The binder covers a mixed surface on an FeS cluster biogenesis domain-containing protein from an Acidobacteriota bacterium: a leucine-rich patch where helix meets sheet, an acidic turn, and a C-terminal tail carrying a tryptophan.

Target: MKIDLTPDAAEHLKRDLDGRILRIAFTTGCGGSGYRLASASEPLDGDRVIELDGVRVALDEMAASRLDGAVIIYDAEEDGYSLDHPDAVEAAWCG

Starting antibody Fv: VH: EVQLVQSGAEVKKPGSSVKVSCKASGGTFSISAISWVRQAPGQGLEWMGGINGLNGTTNYAQKFQGRVTITADESTSTAYMELSSLRSEDTAVYYCARGIHPSYYNPEIKVSWGQGTLVTVSS VL: NFMLTQPHSVSESPGKTVTISCTRSSGSIDPDNLYWYQQRPGSAPTTVIYRDGRSPSGVPDRFSGSIDSSSNSASLTISGLKTEDEADYYCQSVDVSTGYVVFGGGTKLTVL

In silico complex, binder last:
């Protein structure tokens, strides 16, 4: 299982997370399925935790099994972050 | 910063329909999650439904299923909410609200709100 | 489905601190999907706390949010109260199984 992040994403995430983790989790609710990115203070039981360029990333079981080769990228227009991976397409609506 | 501008106030008769528009300027529409929330006079906020700007997937609160239709036009960055079979208890201020789809992480995300649209249903 | 329960009203004097609670009725309180909105009379709501408990730019740092897993609740704390803080406050979460947005009933804050 390998996930990476761009140097630009690593720089901005260290600042924005302020010691928290980035959690990537699969959701099957909200009228569909997709991966959620959010900050968290602790991983959940069963998460796989990896460290990338000083950023801790926690992946639930589904994300850990499906997102091999994903890259976390920074979107300067939104000042936010997304996954670049073929399986990171399509997300359900969750408000 | 994203700004949401809604269509103007409307006065409607029972049994008719209303369609309220919400135009977003700024931000990226395809990562937006647009909700419609109403507030009857003196009451709290009530979620009606929402639309995913990426693929147009909608979700409706059970109370409004069958009466509400939410659509979006990406080319104009505009969402619409249509409520049919209006009753007097549908008199409320209708807000659109924009968040970011959860497949994106943005630590500065705040939900942006439109100015509200008063819909009065009276005989 | 779950409900978010807030006190109907709270009041406190200028300069003091107030805490507004938001208790989730079933399932665990979700810090990733917890927002607080301020609504002054006649105005649209505005966001004062977003999902990691931090205040957005332009919101005074005297506004803070916290989660208490043991009581299954979130709290909005406003210190150094000012008369302009008099408003209605709503917590909001998401039922991830359905995608439904859930608002608390709202809390009227009076600053006397």
């Amino acid at each position: 299982m390998k996930i990476d992040l761009t140097p630009d994403a690593a720089e901005h995430l260290k600042r924005d997370l302020d010691g928290r983790i980035l959690r990537i989790a699969f959701t099957t609710g909200c009228g569909g399925s997709g991966y959620r990115l959010a900050s968290a203070s602790e991983p959940l039981d069963g998460d796989r935790v990896i460290e990338l360029d000083g950023v801790r990333v926690a992946l639930d079981e589904m994300a850990a099994s499906r997102l091999d080769g994903a890259v976390i990228i920074y979107d300067a227009e939104e000042d936010g972050y997304s996954l670049d991976h073929p399986d990171a397409v399509e997300a359900a609506w969750c408000g | 910063e994203v700004q949401l501008v809604q269509s103007g106030a409307e006065v409607k008769k029972p049994g008719s329909s209303v369609k309220v528009s919400c135009k977003a300027s700024g931000g990226t529409f395809s990562i937006s999650a647009i909700s419609w929330v109403r507030q009857a006079p003196g009451q709290g906020l009530e979620w009606m439904g929402g639309i995913n700007g990426l693929n147009g997937t909608t979700n409706y609160a059970q109370k409004f299923q069958g009466r509400v239709t939410i659509t979006a036009d990406e080319s104009t960055s505009t969402a619409y909410m249509e409520l049919s079979s209006l009753r007097s208890e549908d008199t409320a201020v209708y807000y659109c609200a924009r968040g970011i789809h959860p497949s994106y992480y943005n630590p500065e995300i705040k939900v942006s709100w439109g100015q509200g649209t008063l819909v009065t249903v009276s005989s | 489905n779950f409900m978010l329960t807030q006190p109907h009203s709270v009041s406190e004097s200028p300069g003091k601190t107030v805490t507004i609670s938001c208790t989730r009725s079933s399932g665990s309180i979700d810090p990733d999907n917890l927002y607080w909105y301020q609504q002054r009379p006649g105005s649209a709501p505005t966001t004062v706390i977003y999902r990691d408990g931090r205040s957005p730019s332009g919101v005074p740092d005297r506004f803070s949010g916290s989660i208490d897993s043991s009581s299954n609740s979130a709290s909005l704390t406003i210190s150094g109260l000012k008369t302009e803080d008099e408003a209605d406050y709503y917590c909001q979460s998401v039922d991830v199984s359905t995608g439904y947005v859930v608002f608390g009933g709202g809390t009227k804050l009076t600053v006397l």

Structures and binding effects alike are computed, not measured. Numbering is sequential along each chain. Binder residues are marked heavy or light, and unmarked residues belong to the target. The starting design is the first lead.

## Variant 1

Heavy N106→L replaces a CDR-H3 asparagine that hydrogen-bonds to the backbone of E78 and D79 and rests against G80. The variant's affinity is estimated to be close to that of the current lead, which stays. Leucine loses those bonds but lies against E78, which may compensate.

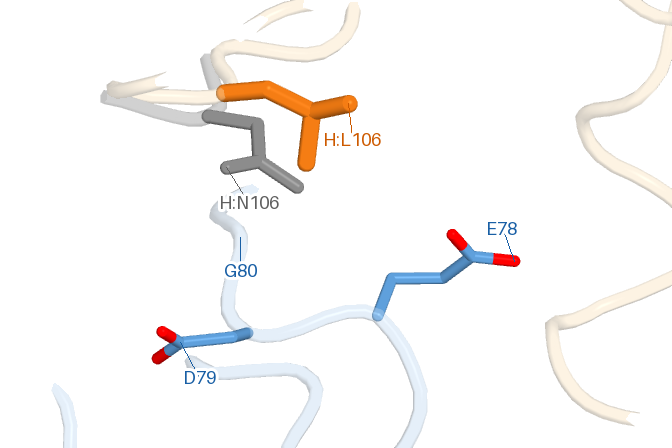
Heavy N106→L, with the old side chain gray, the new one orange, and target E78, D79 and G80 blue. Only one of the repeated predictions is pictured each time, with dashes for its possible hydrogen bonds; the text counts only contacts that most of the models share.

## Variant 2

The swaps are heavy N52→I / light V96→F. The CDR-H2 asparagine bonds to the A91 backbone and contacts W93, while the CDR-L3 valine grazes G29 and C30. Due to the pair, the modelled interaction is reinforced, and both enter the lead.

Isoleucine covers A91, A92 and W93. Phenylalanine meets C30, R36 and C94, and its backbone bonds to that of C30. Added nonpolar contact plausibly outweighs the hydrogen bonds lost along the tail, though neither swap can be credited alone.

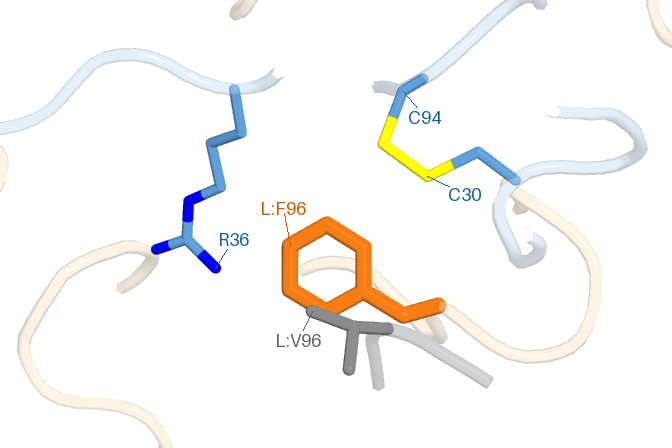
Light V96→F beside target C30, R36 and C94.

## Variant 3

Heavy Y104→F removes the hydroxyl from a CDR-H3 tyrosine that bonds to the G80 backbone and lies across D75, E78, G80, Y81 and S82. After the swap, the binder is predicted to bind as before, and the lead keeps tyrosine. Phenylalanine covers the same residues, suggesting the hydroxyl adds little.

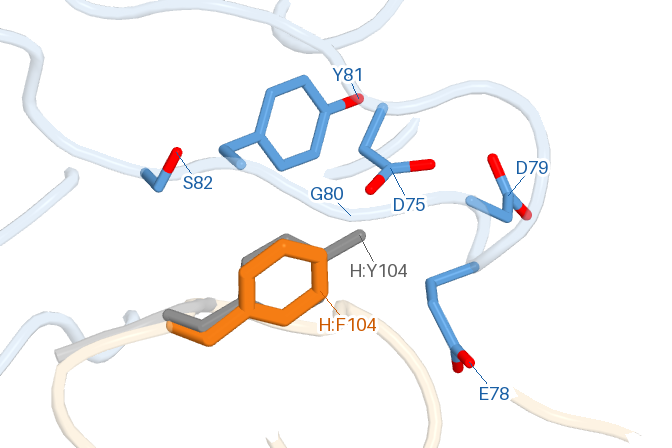
Heavy Y104→F with target D75 and E78 through S82.

## Variant 4

Heavy I100→V shortens a CDR-H3 residue that only brushes E78. This is expected to leave binding as is, and the lead is unchanged. Valine also brushes E78, so the missing methyl probably matters little, although heavy Y104 gives up some contact.

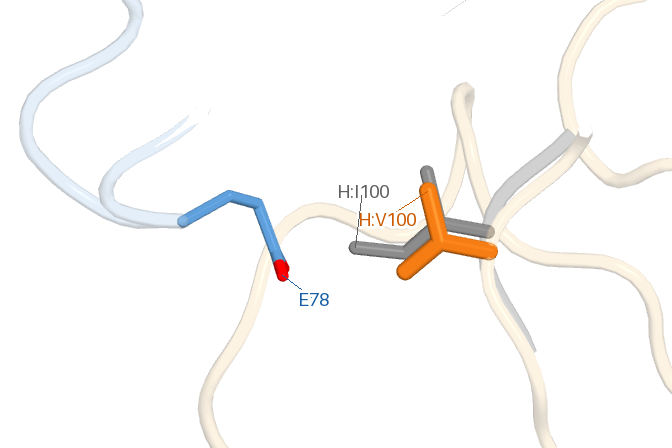
Heavy I100→V near target E78.

## Variant 5

Heavy N106→P replaces the asparagine that, in the current lead, bonds to the E78 backbone. Estimated affinity falls below the lead's, and the swap is dropped. Proline only skims D79 and G80. Since leucine is tolerated without that bond, proline's constraint on the backbone is the likelier cause.

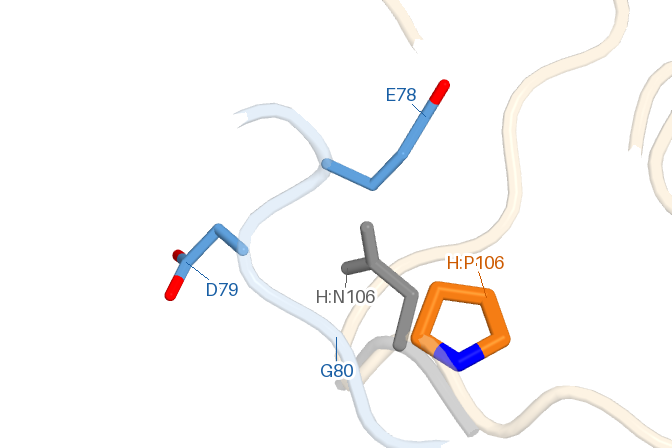
Heavy N106→P beside target E78, D79 and G80.

## Variant 6

Heavy I52→D puts a charge where isoleucine covers A91, A92 and W93. The swap undermines the computed interaction, so isoleucine stays. Aspartate hardly reaches A91, and heavy N59, heavy H101 and heavy P102 lose contacts with the tail. A carboxylate seems poorly suited to this nonpolar stretch.

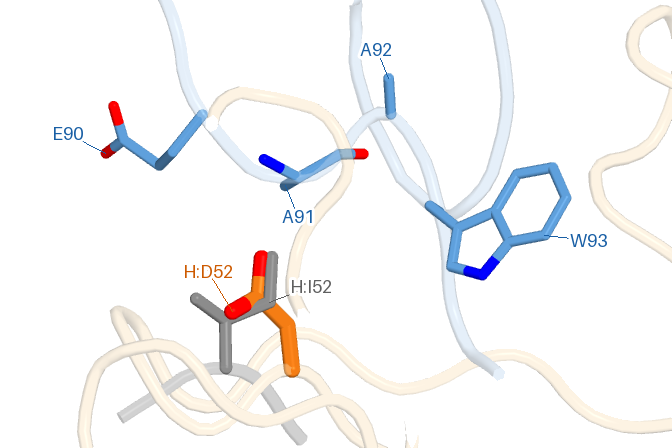
Heavy I52→D with target E90, A91, A92 and W93.

## Variant 7

Heavy S103→Y enlarges a CDR-H3 serine in faint contact with Y35, L37, S82 and L83. After this swap, the binder is predicted to bind far more loosely, and the lead stands. The complex has no reliable modelled arrangement, so new contacts cannot be read. The ring may have no room between loop and sheet.

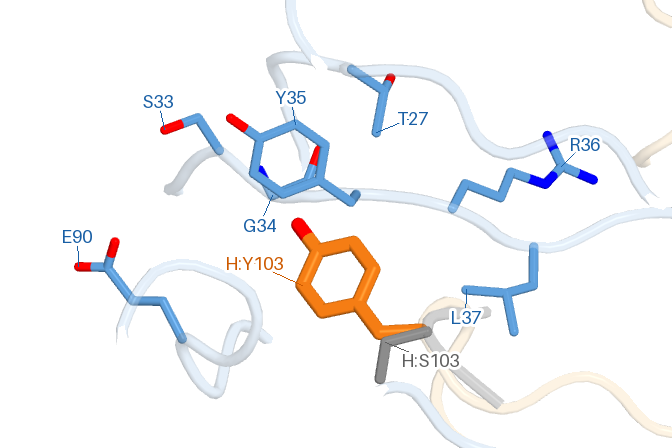
Heavy S103→Y with target T27, S33 through L37, and E90.

## Variant 8

Heavy T58→S trims a CDR-H2 threonine at the fringe of W93. Binding is expected to stay about the same, and the swap is not kept. Serine is equally peripheral, so the methyl appears to contribute little.

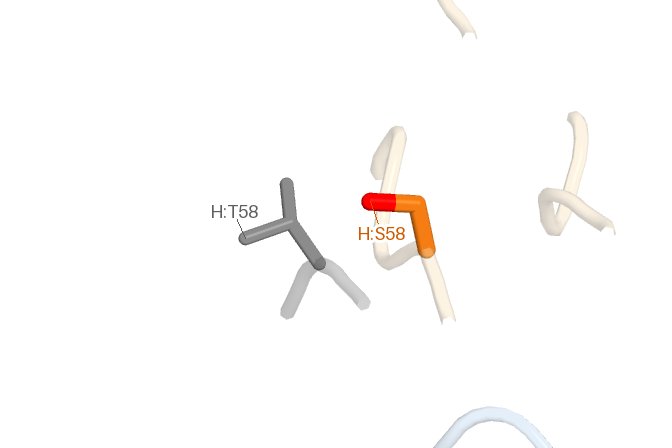
Heavy T58→S, with no target residue close enough to draw.

## Variant 9

Heavy T57→A shrinks the neighbouring threonine, which lightly touches A91, A92 and W93. Affinity is estimated to be higher than the current lead's, and this variant takes over.

Alanine's own contact remains marginal. Elsewhere, light G99 gains a backbone bond with G95 and heavy T28 bonds to E78, while light D32 loses its salt bridge to R36 and light F96 its packing against C30. The tail may settle differently, but local contacts do not explain the gain.

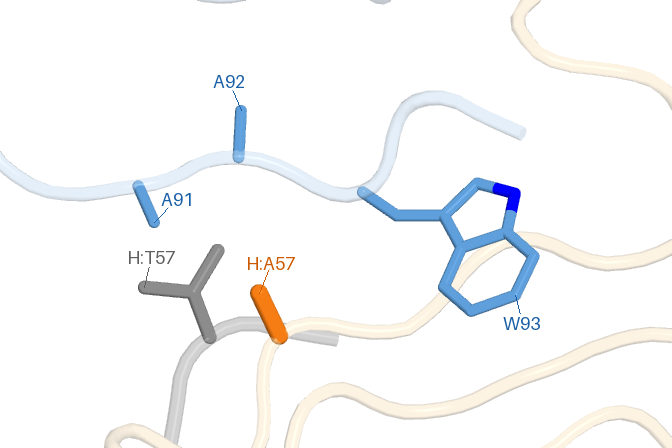
Heavy T57→A near target A91, A92 and W93.

## Variant 10

Heavy N55→L / heavy Y105→F alters two loops. The CDR-H2 asparagine bonds to the A91 backbone. The CDR-H3 tyrosine nestles among L13, L17, L22, L37, A38, S39 and Y81, pairing backbones with Y81. Due to these swaps, the modelled interaction is severely undermined, and neither is kept.

Phenylalanine retains the tyrosine's contacts, whereas leucine loses the A91 bond, and the bond between light G99 and G95 also goes. That points toward heavy 55, though a cost from the missing hydroxyl cannot be excluded.

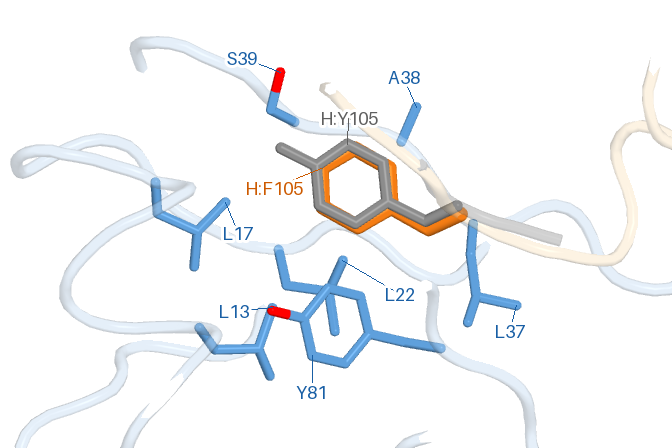
Heavy Y105→F among target L13, L17, L22, L37, A38, S39 and Y81.

## Variant 11

Heavy I100→W adds bulk at a position with no persistent target contact in the current lead. With tryptophan, the binder is predicted to bind more loosely, so isoleucine remains. The indole merely grazes E78, and light D52 loses a salt bridge to R20. Given that valine is tolerated, the large ring may crowd the loop.

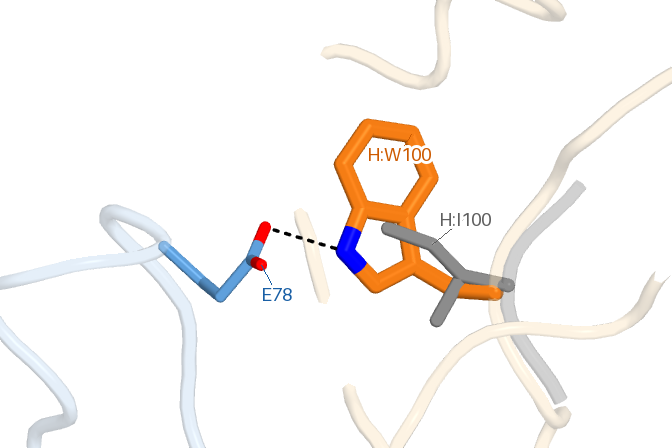
Heavy I100→W near target E78.

## Variant 12

Heavy N106→K places a positive charge where asparagine bonds to the E78 backbone. The swap is expected to improve binding and joins the lead. Lysine keeps that bond and adds a salt bridge to E78. Its charge probably complements the acidic turn in a way that asparagine, leucine and proline cannot.

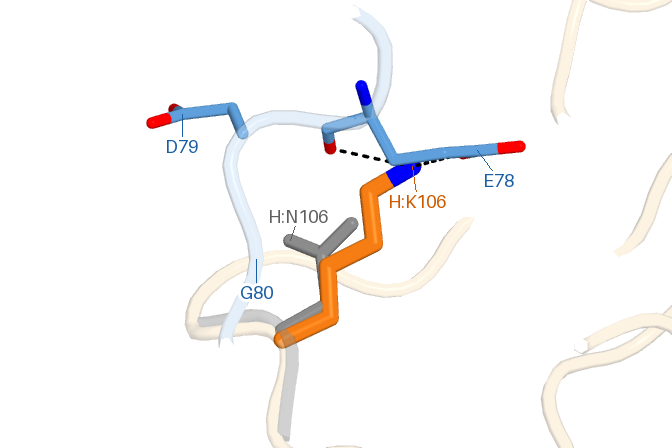
Heavy N106→K beside target E78, D79 and G80.

## Variant 13

Heavy N55→Q lengthens the amide side chain that bonds to the A91 backbone. Estimated affinity is lower than that of the current lead, which stays. Glutamine only skirts V89, E90 and A91, and light G99 again loses its bond to G95. As with leucine, the A91 bond disappears, suggesting that both reach and polarity matter here.

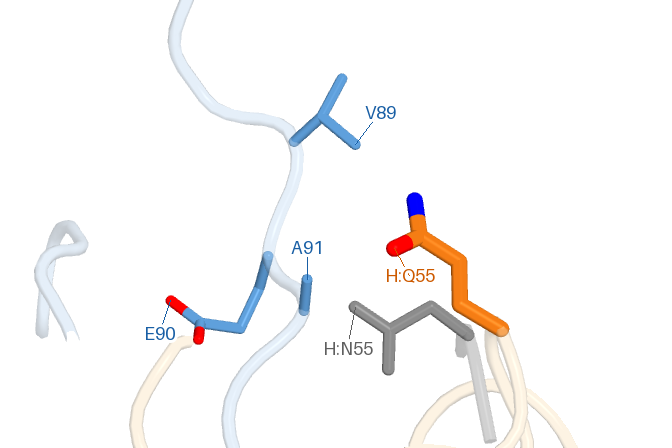
Heavy N55→Q with target V89, E90 and A91.

## Variant 14

Heavy H101→F / heavy Y104→F changes two CDR-H3 rings. The histidine bonds to the A92 backbone, and the tyrosine now bonds to D75 while lying across the acidic turn. Together the swaps undermine the predicted interaction and are set aside.

Heavy F101 makes no lasting target contact, while heavy F104 keeps its packing without the D75 bond. Heavy Y104→F alone is neutral on an earlier lead, so losing histidine is the likelier cost.

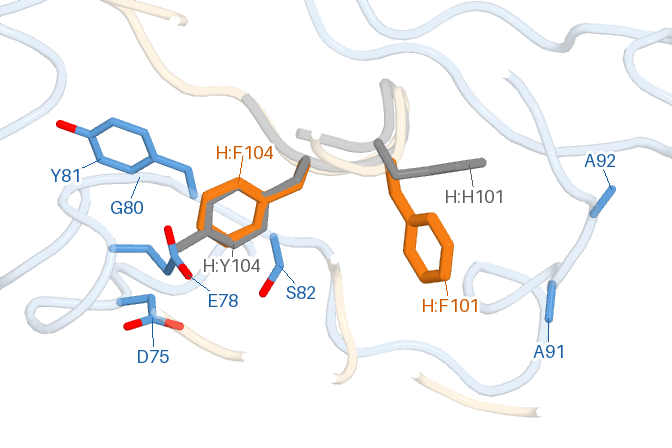
Heavy H101→F / heavy Y104→F with target D75, E78, G80, Y81, S82, A91 and A92.

## Variant 15

The swaps are heavy I52→T / heavy P102→R. Isoleucine rests on A91 and W93, while the CDR-H3 proline contacts R36 and C94 and pairs backbones with L37. After both swaps, the binder is predicted to hold more loosely, and the lead is retained.

Threonine scarcely reaches W93. Arginine keeps the L37 bond and C94 contact but trades R36 for T27, and heavy H101 and light G99 lose bonds to the tail. Reduced nonpolar cover, a positive charge near R36, or both could be responsible.

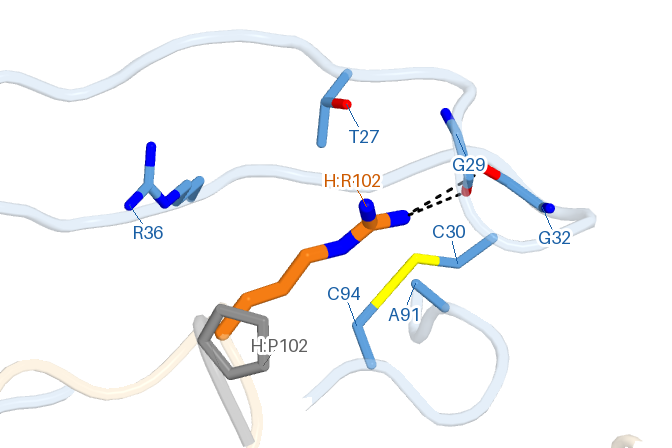
Heavy P102→R with target T27, G29, C30, G32, R36, A91 and C94.

## Variant 16

Heavy I31→N replaces a CDR-H1 isoleucine that leans on E78. The swap is expected to strengthen binding and is carried forward. Asparagine makes only glancing contact with D75 and E78, and heavy K106 now lies against E78 without its salt bridge. A polar residue may suit this acidic edge better, but the contacts offer no clear explanation.

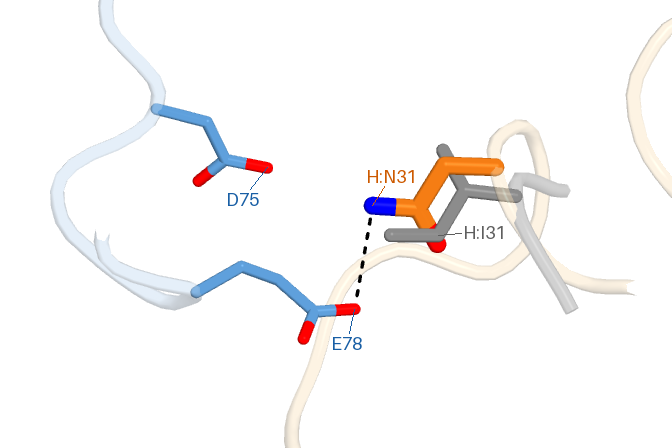
Heavy I31→N near target D75 and E78.

## Variant 17

Heavy Y104→H puts a smaller ring where tyrosine bonds to D75 and spans E78, G80, Y81 and S82. Affinity is estimated to be near that of the current lead, which keeps tyrosine. Histidine gives up the broad packing but bonds to S82, while heavy K106 regains its salt bridge and heavy N31 meets E78. These changes may cancel out.

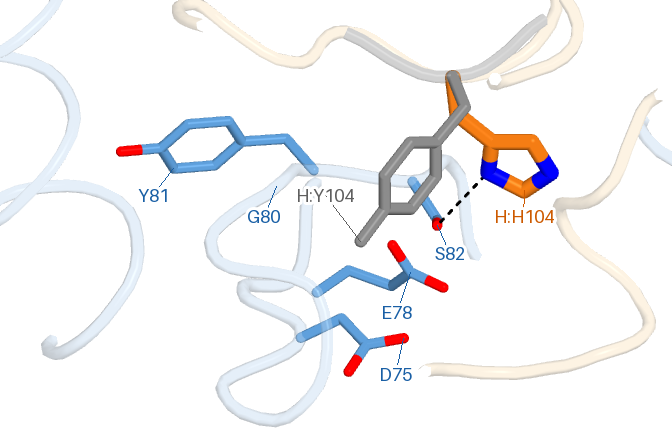
Heavy Y104→H with target D75, E78, G80, Y81 and S82.

## Variant 18

Heavy I34→T / heavy G50→A changes residues in CDR-H1 and CDR-H2 that each sit just within reach of W93. Due to the pair, the computed interaction is greatly weakened, and both are discarded.

Neither new residue holds a target contact. The binder shifts, and W93 leaves heavy A33 and heavy W47 while meeting heavy H101. The added methyl may crowd the tryptophan's pocket, or threonine may disturb the domain beneath it.

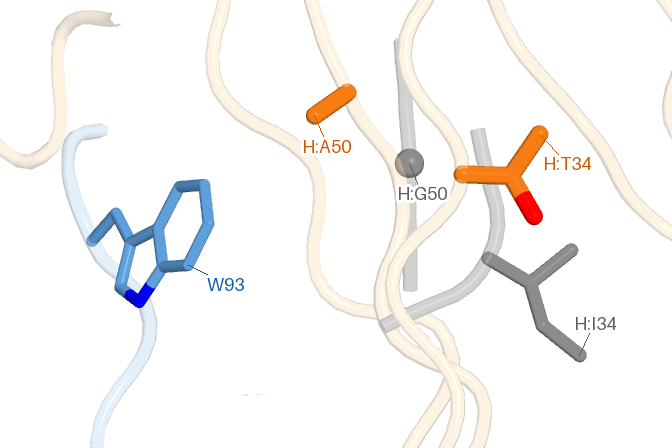
Heavy I34→T / heavy G50→A near target W93.

## The final lead

The best design is variant 16, carrying heavy I31→N / heavy N52→I / heavy T57→A / heavy N106→K / light V96→F. It is predicted to bind far better than the start, and its interface is modelled with confidence.

Final sequence: VH: EVQLVQSGAEVKKPGSSVKVSCKASGGTFSNSAISWVRQAPGQGLEWMGGIIGLNGATNYAQKFQGRVTITADESTSTAYMELSSLRSEDTAVYYCARGIHPSYYKPEIKVSWGQGTLVTVSS VL: NFMLTQPHSVSESPGKTVTISCTRSSGSIDPDNLYWYQQRPGSAPTTVIYRDGRSPSGVPDRFSGSIDSSSNSASLTISGLKTEDEADYYCQSVDFSTGYVVFGGGTKLTVL

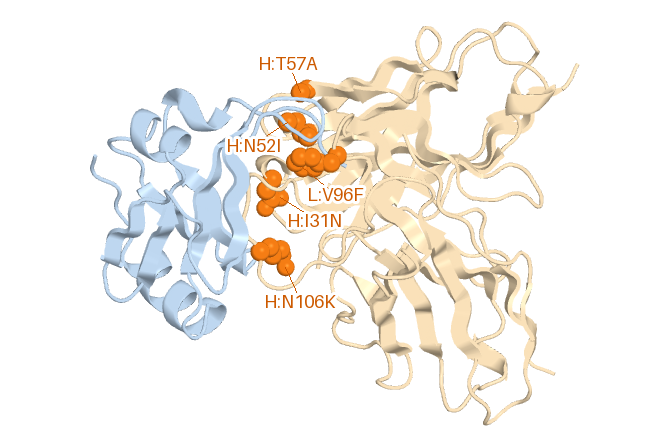
The final complex, with the target pale blue, the binder pale orange, and side chains that differ from the start as orange spheres.

## What the predictions favor

Along the target's tail, the predictions favor nonpolar cover with well-placed hydrogen bonds. Heavy A33, heavy W47, heavy I52 and heavy N59 surround W93, while heavy N55, heavy H101 and light G99 bond to the tail's backbone. Alanine is preferred to threonine at heavy 57. An aromatic at light 96 reaches C30, though its benefit is seen only together with heavy I52.

On the helix and sheet, heavy Y105 fills the leucine-rich patch and heavy P102 pairs with the L37 backbone. Neither is varied alone, so keeping both is the cautious choice. At the acidic turn, where heavy T28 and heavy R98 engage E78, the predictions favor lysine at heavy 106 and asparagine at heavy 31. Heavy 104 accepts tyrosine, phenylalanine or histidine.

The predictions argue against large aromatics at heavy 100 and especially heavy 103, a negative charge at heavy 52, proline at heavy 106, and a longer amide at heavy 55. Paired swaps also advise caution about removing the polar groups at heavy 55 and heavy 101, or altering heavy I34 and heavy G50 beside W93.